Biochemist: Which surface of the target does this nanobody cover? The target is bacterial HisH, a subunit of imidazole glycerol phosphate synthase.

Target sequence: MIAIVDYDIGNVGSVLNMLRKVGAQAQITRDPDTLRAADKLVLPGVGAFDEAVANLRRFGLWELLDELVLQARKPILGVCLGAQLMTRSSEEGSQPGFGWLDARIQRFRSTSETPLRVPHMGWNLVTPTRPDIGIFQDVPTPMRFYFVHSYHMVTDDPALALATTPYGQPFVSVLGRDNILAMQYHPEKSHKYGLQIYRNFAERFPSC

Starting nanobody: EVQLVESGGGLVQAGGSLRLSCVASGITISMNTMAWYRQPPGNERDWVATIVGTLTIYADSVKGRFTVSRDNAKNTLYLQMNSLEPEDTATYYCWDLTNQIWGQGTLVTVSS

Predicted starting complex, target first:
Amino acid sequence: MIAIVDYDIGNVGSVLNMLRKVGAQAQITRDPDTLRAADKLVLPGVGAFDEAVANLRRFGLWELLDELVLQARKPILGVCLGAQLMTRSSEEGSQPGFGWLDARIQRFRSTSETPLRVPHMGWNLVTPTRPDIGIFQDVPTPMRFYFVHSYHMVTDDPALALATTPYGQPFVSVLGRDNILAMQYHPEKSHKYGLQIYRNFAERFPSC
Amino acid sequence: EVQLVESGGGLVQAGGSLRLSCVASGITISMNTMAWYRQPPGNERDWVATIVGTLTIYADSVKGRFTVSRDNAKNTLYLQMNSLEPEDTATYYCWDLTNQIWGQGTLVTVSS
Repeated sequence: MIAIVDYDIGNVGSVLNMLRKVGAQAQITRDPDTLRAADKLVLPGVGAFDEAVANLRRFGLWELLDELVLQARKPILGVCLGAQLMTRSSEEGSQPGFGWLDARIQRFRSTSETPLRVPHMGWNLVTPTRPDIGIFQDVPTPMRFYFVHSYHMVTDDPALALATTPYGQPFVSVLGRDNILAMQYHPEKSHKYGLQIYRNFAERFPSC
Repeated sequence: EVQLVESGGGLVQAGGSLRLSCVASGITISMNTMAWYRQPPGNERDWVATIVGTLTIYADSVKGRFTVSRDNAKNTLYLQMNSLEPEDTATYYCWDLTNQIWGQGTLVTVSS
């Protein structure tokens, strides 16, 4: 059973629908006993970084998720804001993230040399940084996913960078390590590409 | 027309160095995910290194010995190969992962 973390933020219904479509048992929940019993977790999210942190703490989920991910080693997928919460910090807010991934969140910069619309909105390419990354197995190529965000993930540790996306300068669109995946885009809004991601998460990740 | 053209291959003694170049025409590679692959004689192509933006990622077999870099003004990808070993003998290919375009390859032979 895959638990979709409900902290009043995120596209939880769309994530549930996609997981059920690939044949996975999934449940939207904030109940600690249900979360502890889950095989895998999805941390969705849209909106403001500090509001998400505040909601997770208010519902008693911050320390619980930290335990389940770091100690119990449950596989977890963070989506959009949920992915950003897995990093150390964000320029969008003042609250620290979970820090599971040695990365940070920065705003897109539009310059005269690199003019950009902010937010980055629409379908864009996602290119793996190396071969044989299991979460991307059988995803139609070239991989394309739906993005809507003004802030993006940055890491100085190349081992964490699983995929990148061009938008002005290329940015890291997927981070991962061990049982932890962070995806900047919305697989639940990405049709066949997103469906295959959720199938791989349900059936294969973390592959051990 | 779109082309990736490798050069700089040749015969080198073990412990030596070579610098490979991959010049792109018909596309701009500055924002693309670019990679080096190599094909040892009688074997499949093996991944060597990837560069995207400022990130560089290496296969374990070459980490610490090879360096991938890019000159955006010259639209050129480089592979600096140091401390070469006989098992590095292969045809080296430049690959644009973003557009899925291969170069023609350049042969590197490392003698003992």

Structural biologist: A patch made mostly of loops, rich in proline and threonine, including HisH T127 to P131, P158, T164 and P170. Numbering is sequential along each chain, not an antibody scheme. All structures and binding effects here are predicted, and none is measured.

Biochemist: Each mutant is compared with the reference, the best nanobody so far. What happens with T33→D in CDR1 plus G53→T, L55→M and T56→D in CDR2?

Structural biologist: A large predicted loss. In the reference, T33 touches HisH T127 and hydrogen-bonds to T164, L55 rests on HisH P158, and G53 and T56 graze the surface. The mutant has no reliable pose. Burying a charge at 33 could be costly, but no replacement is isolated.

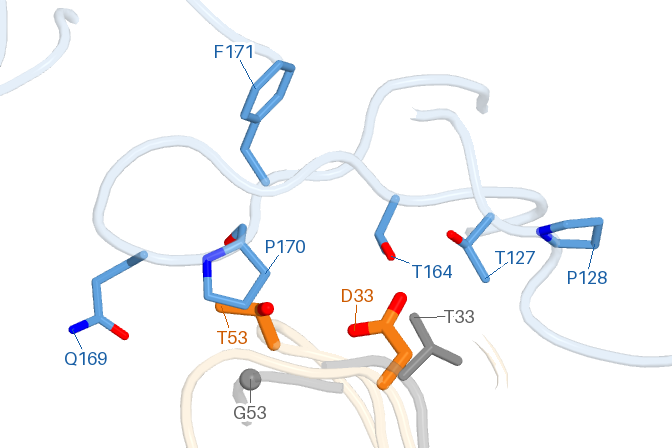
T33→D and G53→T laid onto the earlier pose near HisH T127, T164 and P170, with old side chains gray, new ones orange and target residues blue. In every panel, a dashed line is a polar contact in that particular model; the text counts only contacts that most of the models share.

Biochemist: And M31→N with T33→K, both in CDR1?

Structural biologist: The calculation strongly disfavors them. M31 normally lies against HisH Q169 and P170, and the mutant cannot be placed confidently. Asparagine offers less nonpolar surface, while lysine puts a long, charged chain where threonine fits. Either could be responsible.

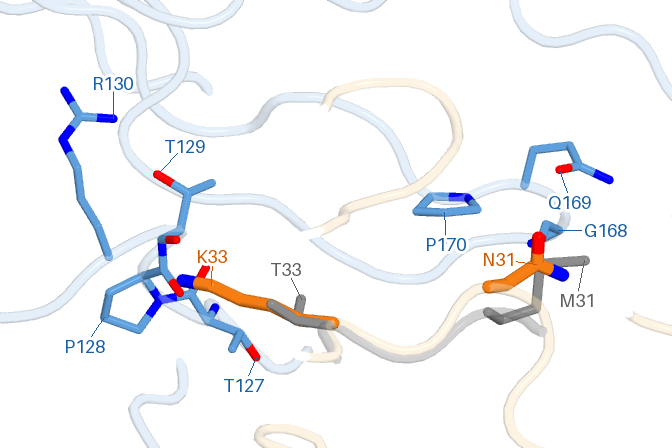
T33→K and M31→N laid onto the earlier pose near HisH T127, Q169 and P170.

Biochemist: What does L55→M do alone?

Structural biologist: It is predicted to be tolerated, with no real change, so leucine stays. Methionine keeps the contact with HisH P158 and adds A161. Both nonpolar side chains seem to suit the proline ring.

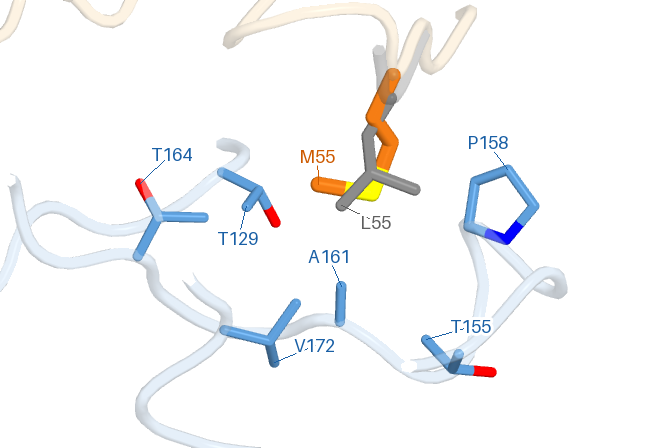
L55→M beside HisH P158 and A161.

Biochemist: How about T98→D in CDR3?

Structural biologist: The modelled interaction gets much weaker. T98 only brushes HisH T127, and the mutant lacks a dependable pose, so contacts don't explain it. A carboxylate may be hard to keep hydrated there.

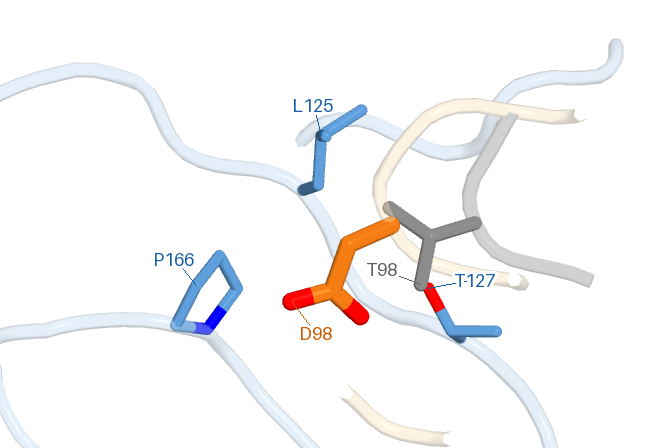
T98→D near HisH L125, T127 and P166.

Biochemist: And T50→V in CDR2?

Structural biologist: That is predicted to be very damaging. T50 sits against HisH T129 and hydrogen-bonds to its backbone; with valine, no convincing complex emerges. Valine has nearly the same shape but no hydroxyl, which suggests the hydrogen bond matters.

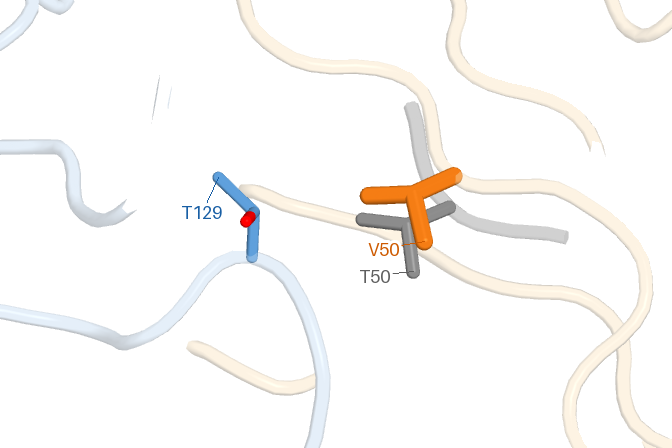
T50→V beside HisH T129.

Biochemist: What about V52→F in CDR2 with Q100→Y in CDR3?

Structural biologist: A predicted gain, and this mutant becomes the reference. V52 meets HisH T164 and P170, whereas F52 spans T129, P158, A161 and T164. Q100 hardly reaches HisH T141, while Y100 lies on P142, and aromatic rings often pair well with proline. Nearby, binder L55 adds HisH T155 and D156, I57 shifts from T129 to R130, and T33 leaves T127. Neither replacement can take sole credit.

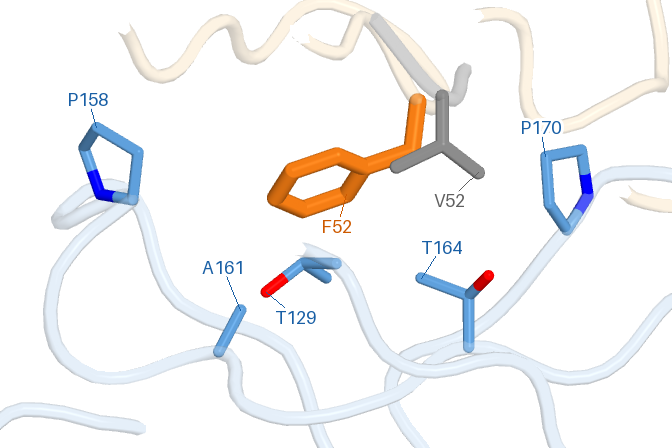
V52→F among HisH T129, P158, A161 and T164.

Biochemist: Then M31→L, T33→V, L55→M and I57→L together?

Structural biologist: The calculation favors them, and all are carried forward. V33 trades the hydrogen bond to HisH T164 for packing against T127, so that bond appears dispensable. L57 keeps HisH R130 and adds P158, M55 keeps T155 and P158 but drops D156, and position 31 remains peripheral. Binder L97 loosens from HisH T127. Better nonpolar fit is plausible, though the contributions cannot be separated.

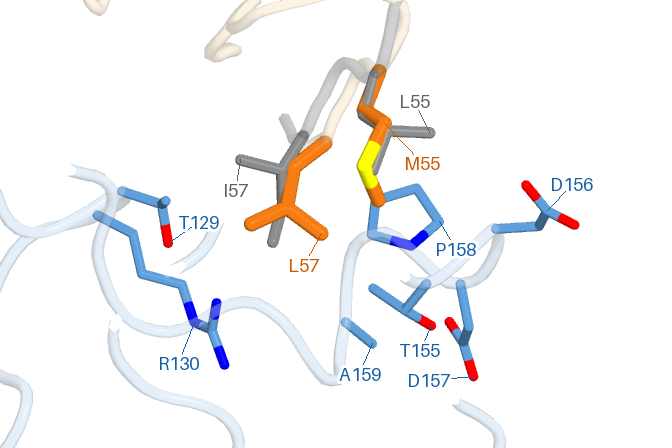
L55→M and I57→L near HisH R130, T155 and P158.

Biochemist: How does L57→V with T98→I fare?

Structural biologist: The modelled interaction is about unchanged, and the reference stands. V57 keeps HisH P158 and exchanges R130 for T129. I98 reaches HisH P166, and binder L97 regains T127, without net benefit.

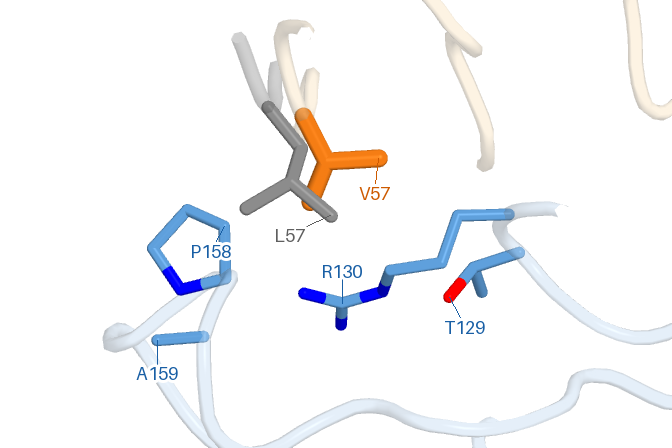
L57→V near HisH T129, R130 and P158.

Biochemist: And L57→M?

Structural biologist: A large loss is predicted. Methionine also exchanges HisH R130 for T129 while keeping P158, just as valine does, so the contacts don't explain the difference. Perhaps the site prefers a branched, less flexible side chain.

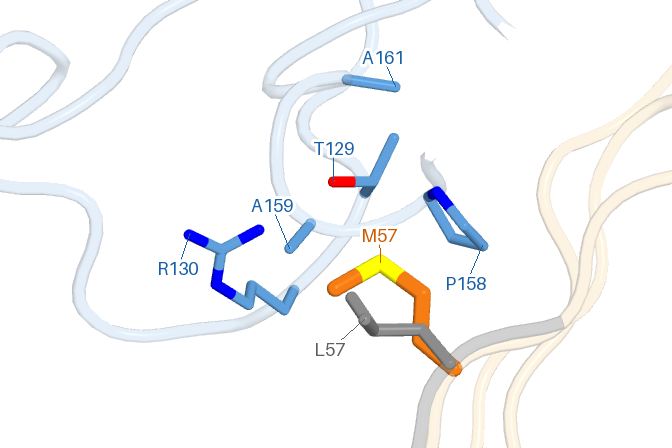
L57→M near HisH T129, R130 and P158.

Biochemist: What does F52→H do?

Structural biologist: It is heavily disfavored by the calculation. F52 lies against HisH T129, A161 and T164, while the histidine mutant finds no trustworthy pose. A polar ring probably suits their methyl groups poorly.

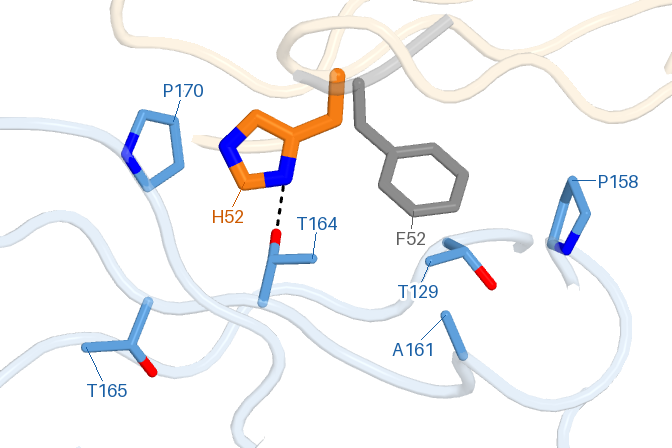
F52→H among HisH T129, A161 and T164.

Biochemist: What about M55→H, L97→N, T98→S and Y100→N?

Structural biologist: The modelled interaction gets weaker. H55 and N97 gain hydrogen bonds to the HisH backbone, at T155 and P128 respectively, and S98 skims T127 as threonine does. But N100 gives up tyrosine's packing on HisH T141 and P142. That may outweigh the new bonds, which must compete with water.

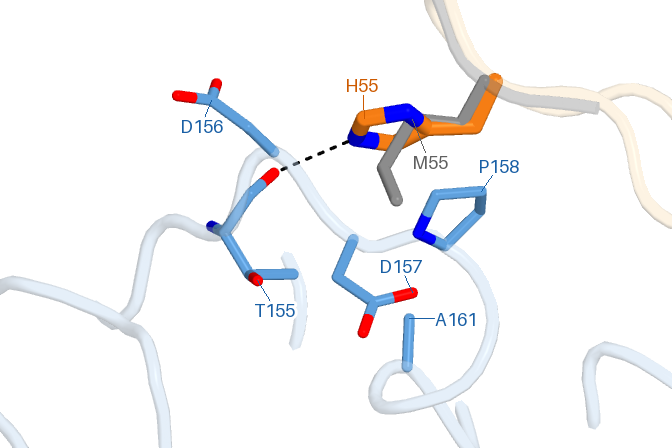
M55→H near HisH T155, D156 and P158.

Biochemist: And L97→A in CDR3?

Structural biologist: A large predicted gain, making this the reference. Leucine only grazes HisH T127, P128 and T129, and alanine still grazes T127 and P128, so contacts reveal little. The smaller side chain may relieve crowding or let CDR3 settle better.

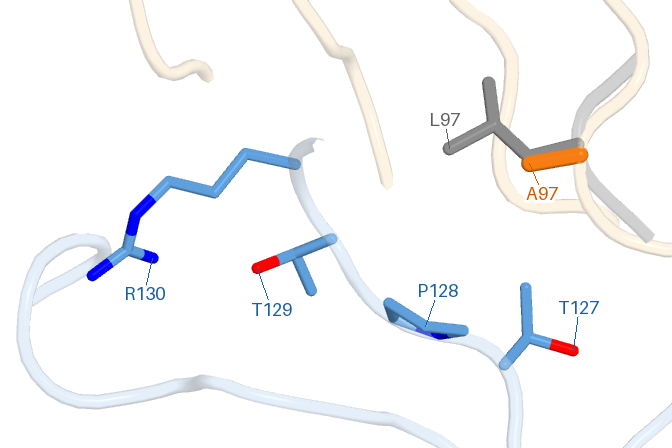
L97→A beside HisH T127, P128 and T129.

Biochemist: How does L57→H with Y100→R compare?

Structural biologist: It is predicted to be highly damaging. H57 moves from HisH P158 to T129 and R130, and binder F52 loses P158 too. R100 scarcely meets HisH P142, where tyrosine covers both T141 and P142. Either polar replacement could hurt by uncovering a proline.

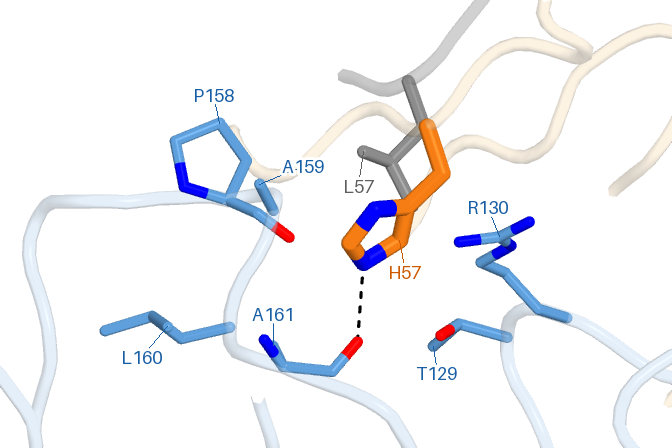
L57→H near HisH T129, R130 and P158.

Biochemist: And T56→G with L57→I?

Structural biologist: The pair is predicted to be tolerated, with no clear gain, and is not kept. Position 56 stays at the edge of HisH P158, while I57 holds P158 and adds T129 and R130. Binder L31 and M55 pick up HisH P170 and D156, respectively. More contact need not mean a better prediction.

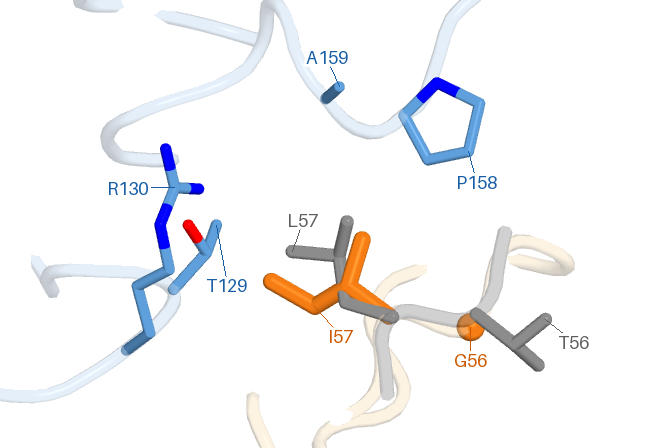
L57→I and T56→G near HisH T129, R130 and P158.

Biochemist: What happens with L57→F?

Structural biologist: The modelled interaction becomes far weaker. F57 keeps HisH P158 and adds T129, but binder F52 shifts off T129, P158 and A161 onto P170, F171 and V172. The two rings seem to compete for space.

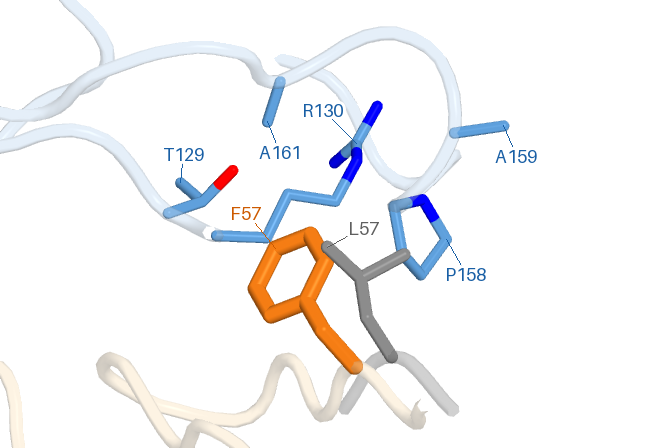
L57→F near HisH T129, P158 and A161.

Biochemist: And F52→V, restoring the starting residue?

Structural biologist: The calculation is essentially indifferent, so F52 stays. Valine touches HisH T164 and P170, while binder M55 and L57 take over A161 and T129, apparently compensating. This hints that Y100 drives the earlier paired gain, although the surrounding sequence now differs.

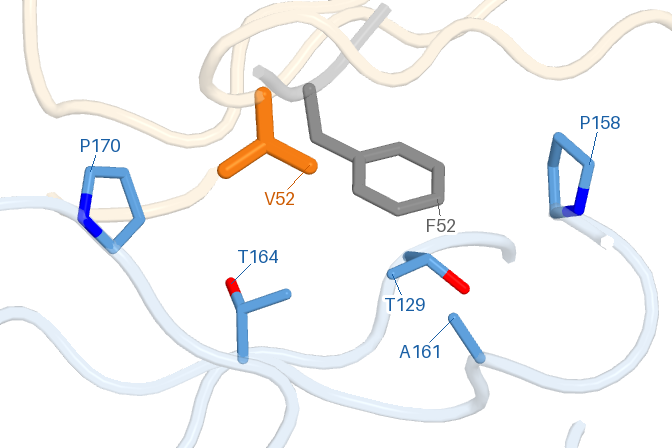
F52→V among HisH T129, A161, T164 and P170.

Biochemist: What about F52→R?

Structural biologist: A large predicted loss. Phenylalanine's seat on HisH T129, P158, A161 and T164 gives way to no credible pose. Together with histidine and valine, this suggests that nonpolar character matters more here than size.

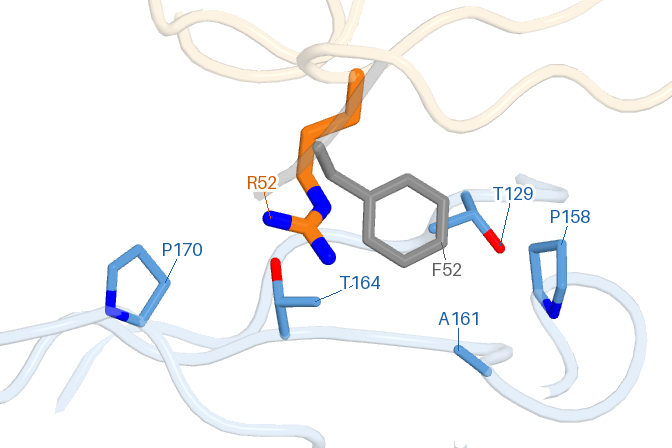
F52→R among HisH T129, P158, A161 and T164.

Biochemist: And L57→F with Y100→I?

Structural biologist: The calculation strongly disfavors it. In the reference, L57 covers HisH P158 and Y100 covers T141 and P142; the mutant's placement is uncertain. Since F57 alone brings a large predicted loss, I100 cannot be judged separately.

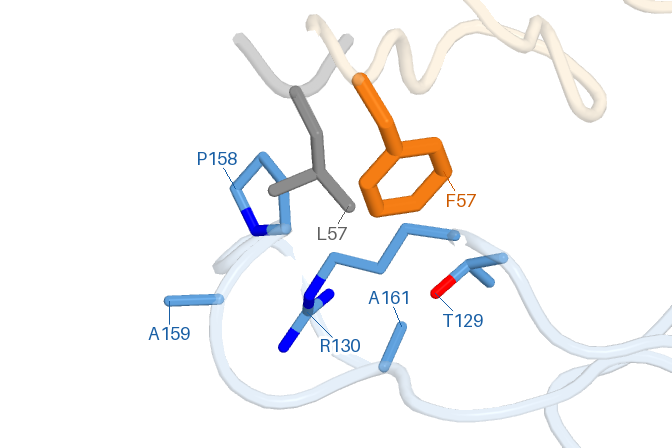
L57→F near HisH T129, R130 and P158.

Biochemist: Which design comes out best overall?

Structural biologist: The one carrying M31→L, T33→V, V52→F, L55→M, I57→L, L97→A and Q100→Y. Its modelled interaction is far stronger than the starting nanobody's, and its interface is predicted with confidence.

Final nanobody: EVQLVESGGGLVQAGGSLRLSCVASGITISLNVMAWYRQPPGNERDWVATIFGTMTLYADSVKGRFTVSRDNAKNTLYLQMNSLEPEDTATYYCWDATNYIWGQGTLVTVSS

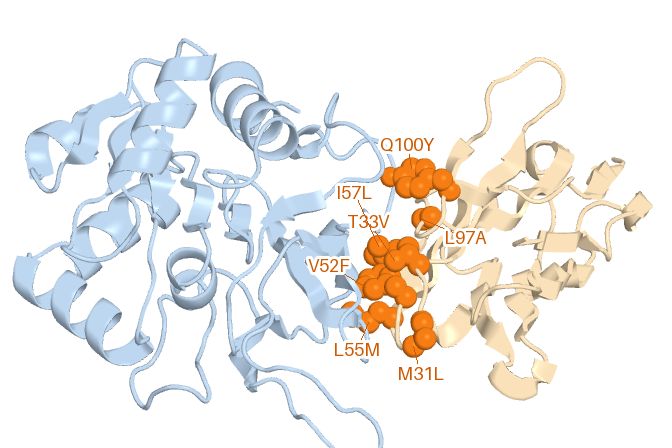
The whole final complex, with HisH pale blue, the nanobody pale orange and side chains that differ from the start as orange spheres.

Biochemist: So what does this target want from a binder?

Structural biologist: The predictions favor nonpolar cover for its prolines and threonines, around a hydrogen bond from binder T50 to the HisH T129 backbone. Framework Y37 and W47, never varied here, cover HisH P131, and W47 also meets R130. Binder V33 sits on HisH T127, and Y100 on T141 and P142. In CDR2, near HisH P158, the favored choices are phenylalanine or valine at 52, leucine or methionine at 55, and a branched aliphatic residue at 57. At 97, alanine is much preferred to leucine.

The predictions argue against removing the hydroxyl at 50, and against histidine or arginine at 52, methionine or phenylalanine at 57, and aspartate at 98. Charge at 33 and giving up Y100 also look unfavorable, though that evidence comes only from combined replacements.